# Designing a nanobody against a Fusibacter PRD domain-containing protein

The target, a PRD domain-containing protein from Fusibacter, has this sequence: MENSIYERLEILKNAGQITGKMESAIVAFAKKMESEYHLNFDEENGAMLVTHFATALSRIERGETVEKMDDFLLEQIAQTPSYKALSKYLEVVEAHMGWCIPEAEIGYIAAHFCTVIEKGGMK

The starting binder is a nanobody, numbered sequentially along its chain: EVQLQASGGGLVQAGGSLRLSCAASRSVSSFLKLGWYRQAPGKQRELVASINFDGYLDYPDSVKGRFAISRDNAENTVYLQMNSLKPEDTAVYYCNTELVRGLQFWGQGTQVTVSS

In silico complex, binder last:
């Protein structure tokens, strides 16, 4: 994981947008992806994922909600091979945070997760 | 199935304005990225505006400051406000939604013609 991604998370933390616990959860999620899919996160492939996760975790902790993803569109994401792996990554984040990720957030996290894996390729 | 219907194109004098609309058959809040592209005759299709799920905007230098993308989640509509139009903005304009990289949905285009 390149320094630019850590710097992005540090900026968000110093601005009070995420906590140190949230930072640790996002890093753990990203590091697991790098290990299992042989990725190296940089600004091009990682910035959107980590920023979305920062926004999502902060929203959840504030008690704010998002509109659940359209069921048809969620079904399209669920057809991607990498979607099946997402639950074990969510467990890592949930263990760090001490709470469950709301169902309404999962589709959007899945879209980012699958996009990174497709672009970086299990190829 | 995702259907996108672009409208609002037409003939306009240089320096004028147009507002394009893209009605979606699915919730626009569900997509990772919403965008407007254009293609002039003999040119490659190019991005002119995008807004992602988290509200981040992207514009190429050729339109920055003149074009503005927005969305209305209640109306399931994406807009492109085009100001200070130039003859080189003449193109077919397409709206696009992206669910994941490699899974995109495109509308039919709307012609914009800017006369000098």
């Amino acid at each position: 994981m390149e320094n630019s991604i850590y710097e992005r998370l540090e900026i968000l933390k110093n601005a009070g947008q995420i906590t140190g616990k949230m930072e640790s959860a996002i890093v753990a999620f990203a590091k697991k992806m790098e290990s299992e899919y042989h990725l190296n996160f940089d600004e091009e492939n990682g910035a959107m994922l980590v920023t979305h996760f920062a926004t999502a975790l902060s929203r959840i902790e504030r008690g704010e909600t998002v509109e659940k993803m359209d069921d048809f569109l969620l079904e399209q994401i669920a057809q991607t091979p990498s979607y099946k792996a997402l639950s074990k990554y969510l467990e890592v984040v949930e263990a760090h945070m001490g709470w469950c990720i709301p169902e309404a957030e999962i589709g959007y996290i899945a879209a980012h997760f699958c996009t990174v894996i497709e672009k970086g390729g299990m190829k | 199935e995702v259907q996108l219907q672009a409208s609002g194109g037409g003939l306009v004098q240089a320096g004028g304005s147009l507002r394009l609309s893209c009605a979606a058959s699915r919730s626009v809040s569900s997509f990772l990225k919403l965008g407007w592209y254009r293609q002039a005759p003999g040119k490659q299709r190019e991005l002119v505006a995008s807004i992602n799920f988290d509200g981040y905007l992207d514009y190429p230098d050729s339109v920055k400051g003149r074009f503005a993308i927005s969305r209305d989640n209640a109306e399931n509509t994406v807009y492109l406000q085009m100001n200070s139009l130039k003859p080189e903005d003449t193109a077919v304009y397409y709206c696009n939604t992206e669910l994941v990289r490699g899974l995109q949905f495109w509308g039919q285009g709307t012609q914009v013609t800017v006369s000098s």

The site is largely helical. The binder's CDR1 meets a target loop at E67–D70 and helical residues including F72, L73 and H112. CDR2 lies against target T51, H52 and Y108, while CDR3 covers a partly hydrophobic stretch running from M69 and I77 to T115. All structures and changes in binding described here come from computation, not measurement.

## L99P and V100I

What do proline and isoleucine do side by side in CDR3? The mutant underperforms the starting design in silico. Binder L99 originally rests against target M69, L73, Q76 and I77, and V100 against I77, C114 and T115. The mutant cannot be placed reliably, so a stiffer backbone and added bulk are both possible explanations.

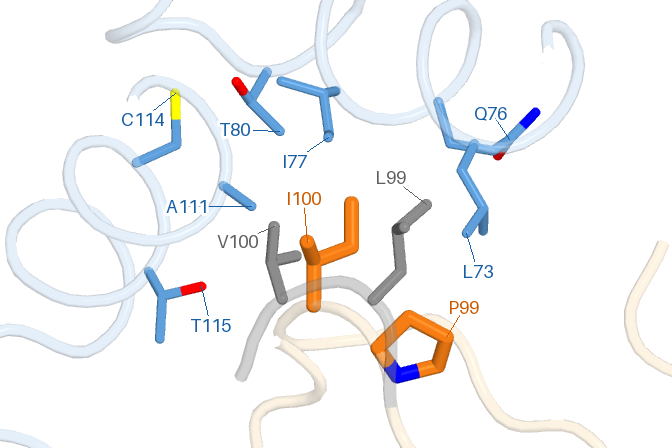
V100I and L99P near target L73, I77 and T115, with old side chains gray, new ones orange and target residues blue. Each close-up shows one of several predicted models, with close polar atoms joined by dashes; some don't hold up in repeat predictions, and the text doesn't count them.

## K33R and D54E

Can CDR1 and CDR2 each take a longer side chain of the same charge? The pair is computed to be unfavorable. Binder K33 has no steady partner, whereas D54 hydrogen-bonds to target H52. Glutamate might overshoot that histidine, but the mutant's position is too uncertain to tell.

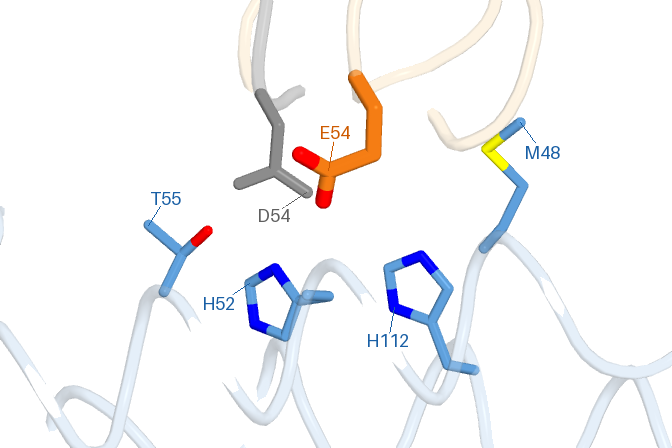
D54E beside target H52 and T55.

## S29A

Does the hydroxyl of this CDR1 serine matter? Predicted binding is about the same without it. Alanine gives up the hydrogen bond to target E67 and only grazes Y108, which suggests that the bond is worth little. The starting design remains the best design so far.

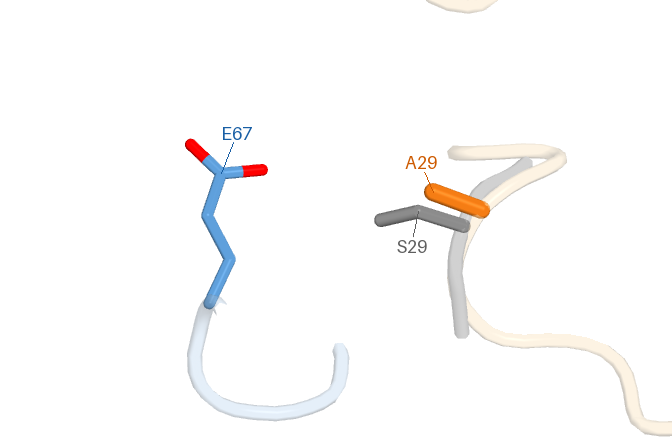
S29A beside target E67.

## F53W

How does a larger aromatic ring fare in CDR2? The modelled interaction gets weaker. Binder F53 lies against target H52 and Y108, and with tryptophan no dependable arrangement emerges. The space between those target rings may be too tight for it.

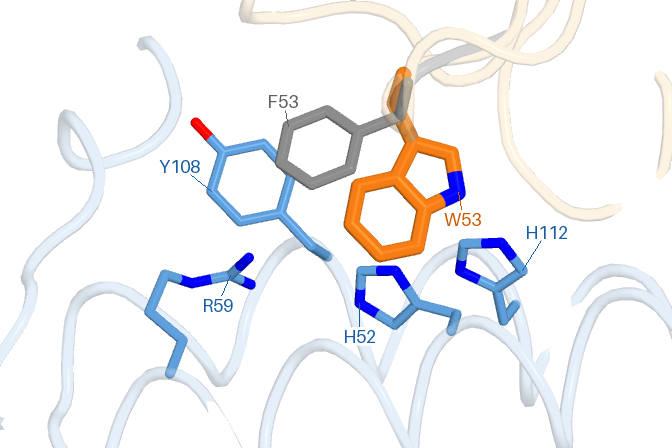
F53W, laid onto the earlier design's pose, with target H52, Y108 and H112.

## G102A

What does a methyl group add at this CDR3 glycine? In silico, it makes little difference. Glycine has no steady contact, and alanine just brushes target E118, while binder V2 in the framework loses touch with target F72. The substitution is not kept.

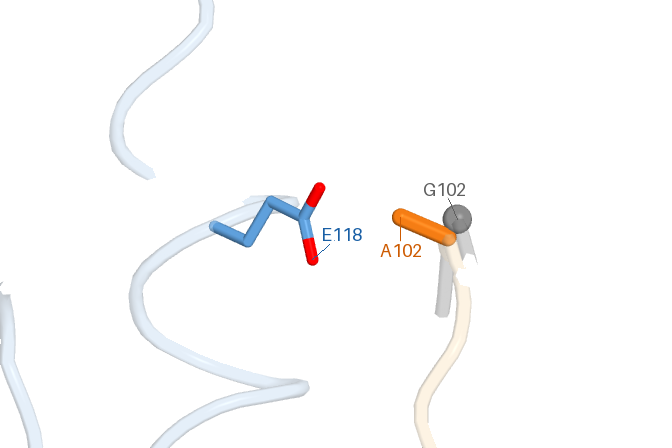
G102A beside target E118.

## S30Y and D54Y

What if tyrosines enter both CDR1 and CDR2? This mutant is expected to be a weaker binder. Binder S30 touches target M69 and hydrogen-bonds to the backbone of D70, while D54 bonds to H52. Bulky rings could disrupt either close polar contact, though the model offers no trustworthy complex to check.

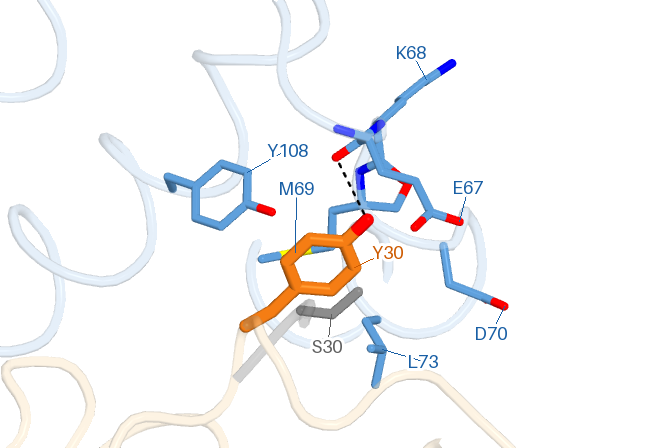
S30Y near target M69 and D70.

## L99K

Can lysine stand in for leucine in CDR3? The substitution is computed to be unfavorable, and the binder's placement becomes uncertain. Binder L99 faces target M69, L73, Q76 and I77, where a long, charged side chain would probably find little room and no compensating charge.

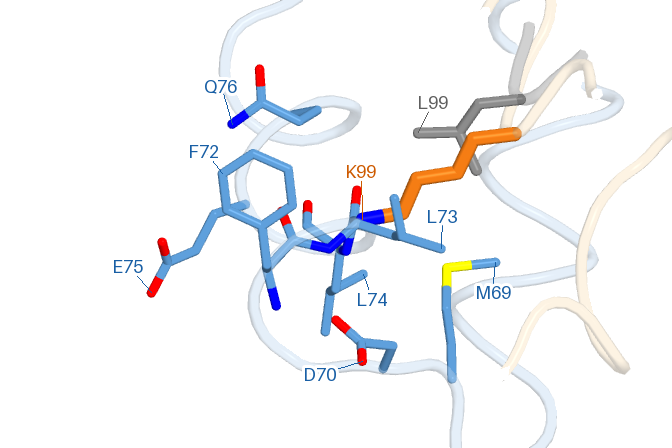
L99K, laid onto the earlier design's pose, near target M69, L73 and Q76.

## F31L and Y56G

How does the binder fare with an aromatic ring gone from both CDR1 and CDR2? It underperforms in silico. Binder F31 leans on target L73, and Y56 on T51. Losing that contact surface is a plausible cost, but the mutant has no well-defined position and the two effects cannot be separated.

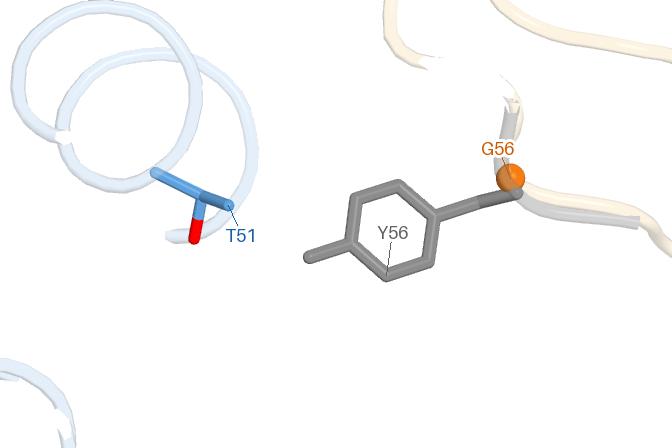
Y56G, laid onto the earlier design's pose, beside target T51.

## R26W and Y56V

What follows from tryptophan in CDR1 and valine in CDR2? The modelled interaction weakens, and no reliable complex is found. Binder R26 touches target F72 and forms a salt bridge with D70, which tryptophan cannot do. Valine also offers target T51 less surface than tyrosine, so either substitution could be responsible.

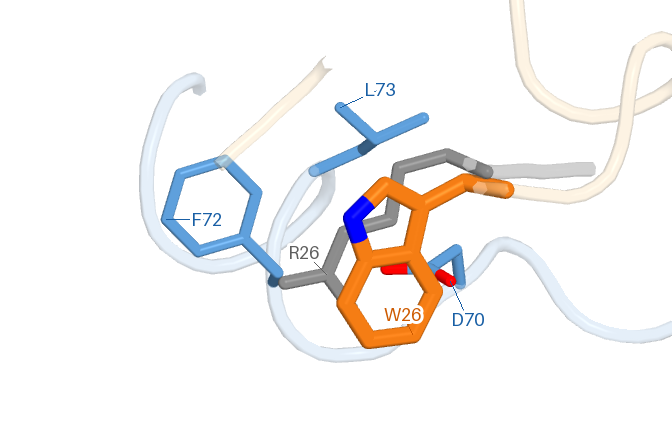
R26W, laid onto the earlier design's pose, near target D70 and F72.

## K33R and R101L

What happens when CDR1 gains an arginine and CDR3 loses one? The mutant outperforms the starting design in silico and becomes the best design so far.

Binder R101 holds a positive charge close to target K119. Leucine removes that likely repulsion, keeps the backbone hydrogen bond to T115, and nestles against K119 and M122. A lysine's hydrocarbon stem can make a good partner for a nonpolar side chain. Binder R33 only skims target M48, so leucine looks the likelier contributor, although it is not tested alone. Both substitutions are carried forward.

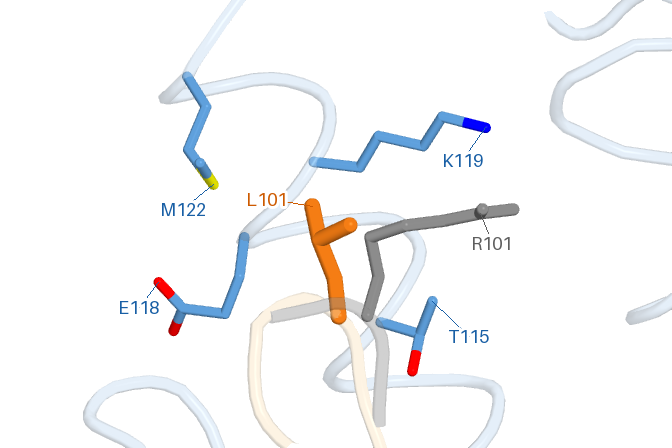
R101L among target T115, E118, K119 and M122.

## L99G

What if this CDR3 position has no side chain at all? The change is computed to be strongly favorable, giving a new best design so far.

Glycine surrenders leucine's contacts with target M69 and I77 and scarcely reaches L73. Its neighbors make up for this: binder V100 now meets target M69 and L73, and S30 settles against D70. Less bulk or a freer backbone may let the loop seat better. Proline and lysine, tried here earlier, offer neither.

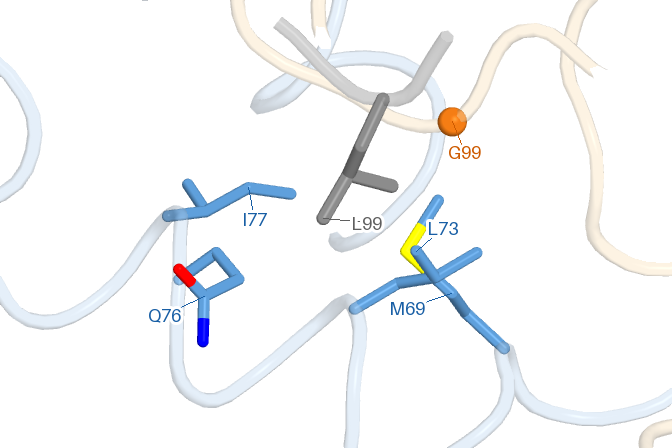
L99G facing target M69, L73, Q76 and I77.

## S29L

Does leucine suit this CDR1 position? The mutant is expected to bind more weakly than the best design so far. A hydrogen bond to target E67 becomes a nonpolar contact, and binder L32, V100 and L101 lose target H112, M69 and Q76, respectively. Since alanine was tolerated, bulk that nudges the binder aside is a likelier cause than the missing bond.

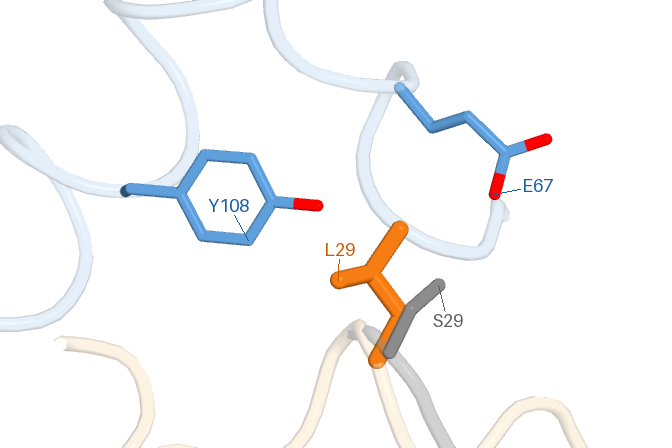
S29L near target E67 and Y108.

## Y56F and V100A

What comes of trimming a hydroxyl from CDR2 and shrinking a CDR3 valine? The modelled interaction gets stronger, and both substitutions join the best design so far.

Binder F56 rests on target T51 just as tyrosine did. A100 keeps target I77 and A111 but lets go of M69, L73 and Q76. Elsewhere, binder R26 adds contact with target D70, F53 reaches V66, and S29 gains a backbone hydrogen bond to Y108. A slimmer CDR3 may let the other loops draw closer, but neither substitution can be credited alone.

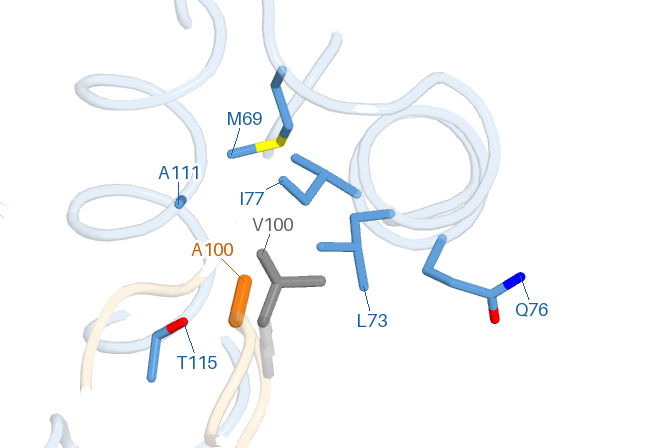
V100A near target L73, I77 and A111.

## F56A and L101I

Can alanine in CDR2 and isoleucine in CDR3 do the same jobs? This mutant underperforms by a wide margin in silico, with no reliable placement. Binder F56 covers target T51, and L101 by now spans Q76, T80, C114, E118 and K119 while its backbone bonds to T115. Alanine removes the ring, and isoleucine branches closer to the backbone; either might spoil the fit.

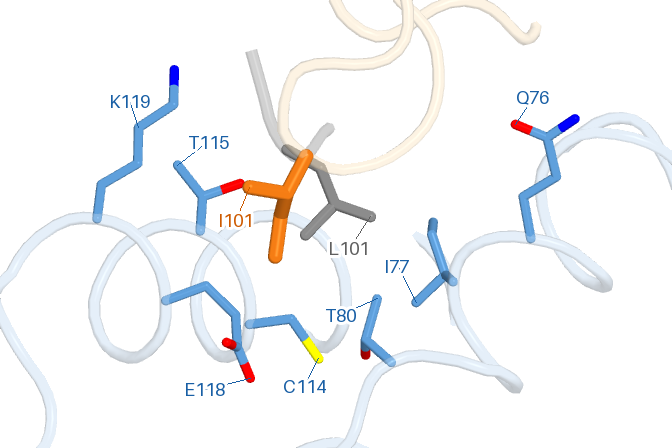
L101I among target Q76, T80, C114, T115 and K119.

## N52F and D54Q

How does CDR2 respond to phenylalanine and glutamine together? The pair is computed to be very unfavorable. Binder N52 only lightly touches target M48, while D54 fits against H52 and T55 and hydrogen-bonds to the histidine. The ring may crowd the loop, or the longer, neutral glutamine may fit poorly; the complex is too uncertain to decide.

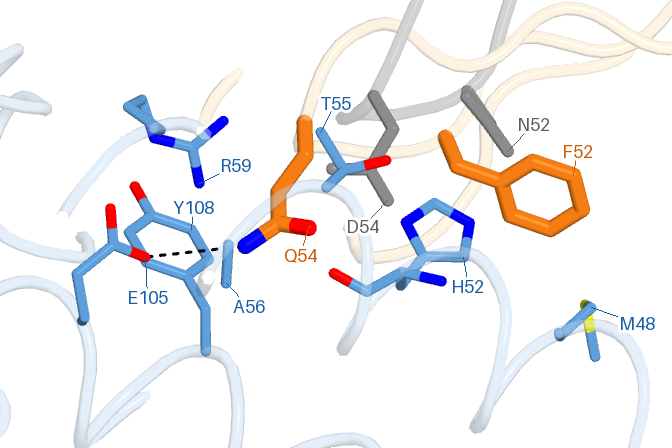
D54Q and N52F near target M48, H52 and T55.

## S29T and D54G

What do threonine in CDR1 and glycine in CDR2 bring? A much weaker binder is expected.

Binder G54 loses target H52 and T55 and merely grazes R59. T29 still touches target E67, but trades serine's hydrogen bonds to E67 and Y108 for a backbone bond to D70. Binder R26 loses its salt bridge to D70, and S30 leaves M69. New contacts, from binder S30, L32 and N73 to target F72, L73 and E67 respectively, apparently do not compensate. Either substitution could drive this rearrangement.

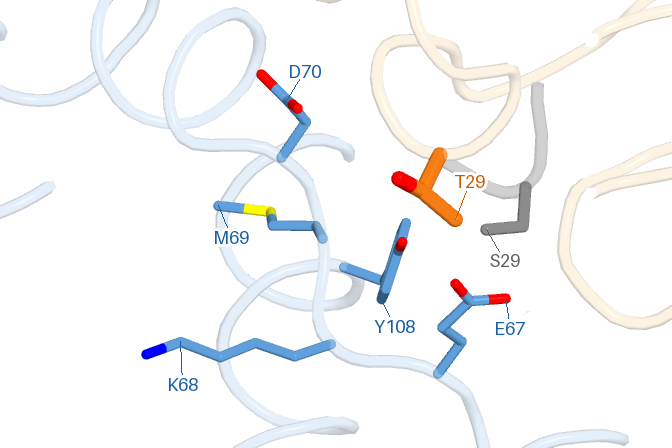
S29T near target E67, D70 and Y108.

## L101N

Can a polar residue of similar size replace this CDR3 leucine? The modelled interaction gets far weaker. The binder shifts to a different position, where asparagine makes only slight contact with target Q76, and the broad leucine contacts and the backbone bond to T115 are gone. This single substitution suggests that a well-fitting nonpolar side chain anchors the loop here.

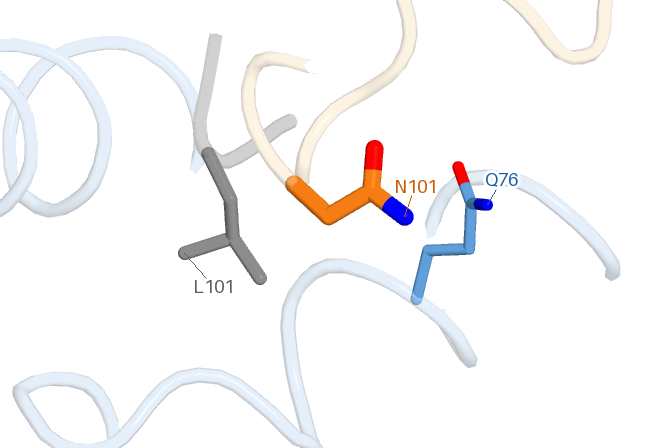
L101N beside target Q76, with the old binder laid onto the new pose.

## F105A

Is the phenylalanine at the end of CDR3 dispensable? Removing its ring is computed to be unfavorable. Binder F105 only brushes target F72 and L73, and alanine has no steady contact. Binder R26 also loses some contact with target D70, and S29 its backbone bond to Y108, so the ring may help by supporting the binder's loops.

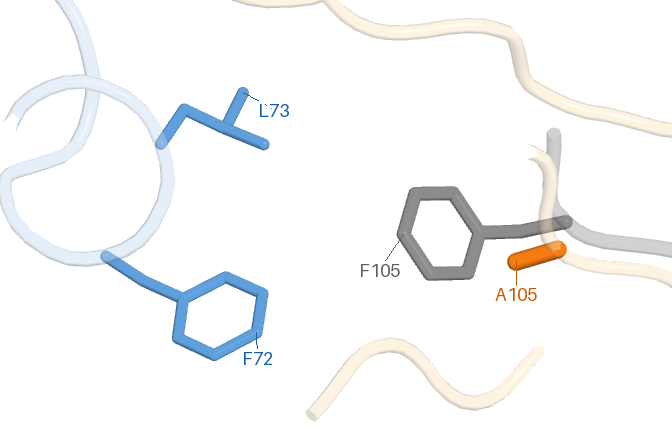
F105A near target F72 and L73.

## What this target wants from a binder

The best design overall carries K33R, Y56F, L99G, V100A and R101L. It is predicted to bind far better than the start, with a confidently modelled interface: EVQLQASGGGLVQAGGSLRLSCAASRSVSSFLRLGWYRQAPGKQRELVASINFDGFLDYPDSVKGRFAISRDNAENTVYLQMNSLKPEDTAVYYCNTEGALGLQFWGQGTQVTVSS

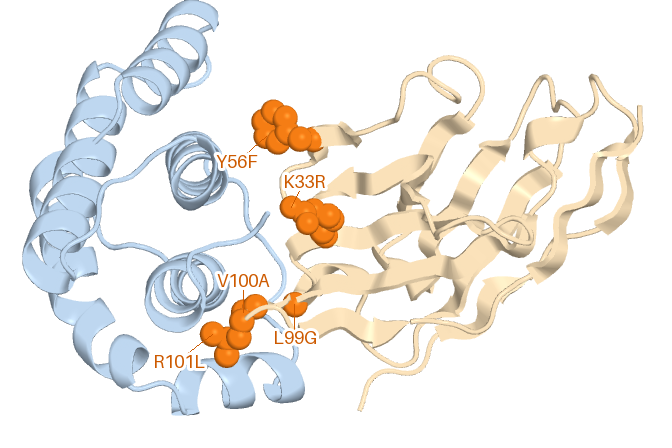
The final complex, with the target pale blue, the binder pale orange and side chains that differ from the start as orange spheres.

In CDR3, the predictions favor small residues facing the target's hydrophobic patch at L73, I77 and A111: glycine at binder position 99 and, less certainly, alanine at 100. They favor leucine at 101, between target Q76 and K119, with its backbone bonded to T115, and keeping the ring of binder F105.

In CDR1, they favor a small residue at 29. The best design also retains binder R26 paired with target D70, S30 bonded to that residue's backbone, and F31 against L73, while R33 reaches the backbone of target K123. In CDR2, they favor phenylalanine at 53 against target H52 and Y108, aspartate at 54 bonded to H52, and an aromatic ring at 56 over T51. The evidence for binder positions 26, 30, 31, 33, 54, 56 and 100 comes only from paired substitutions.

The predictions argue against extra bulk at binder positions 29 and 53, lysine at 99, asparagine at 101 and, probably, a positive charge beside target K119.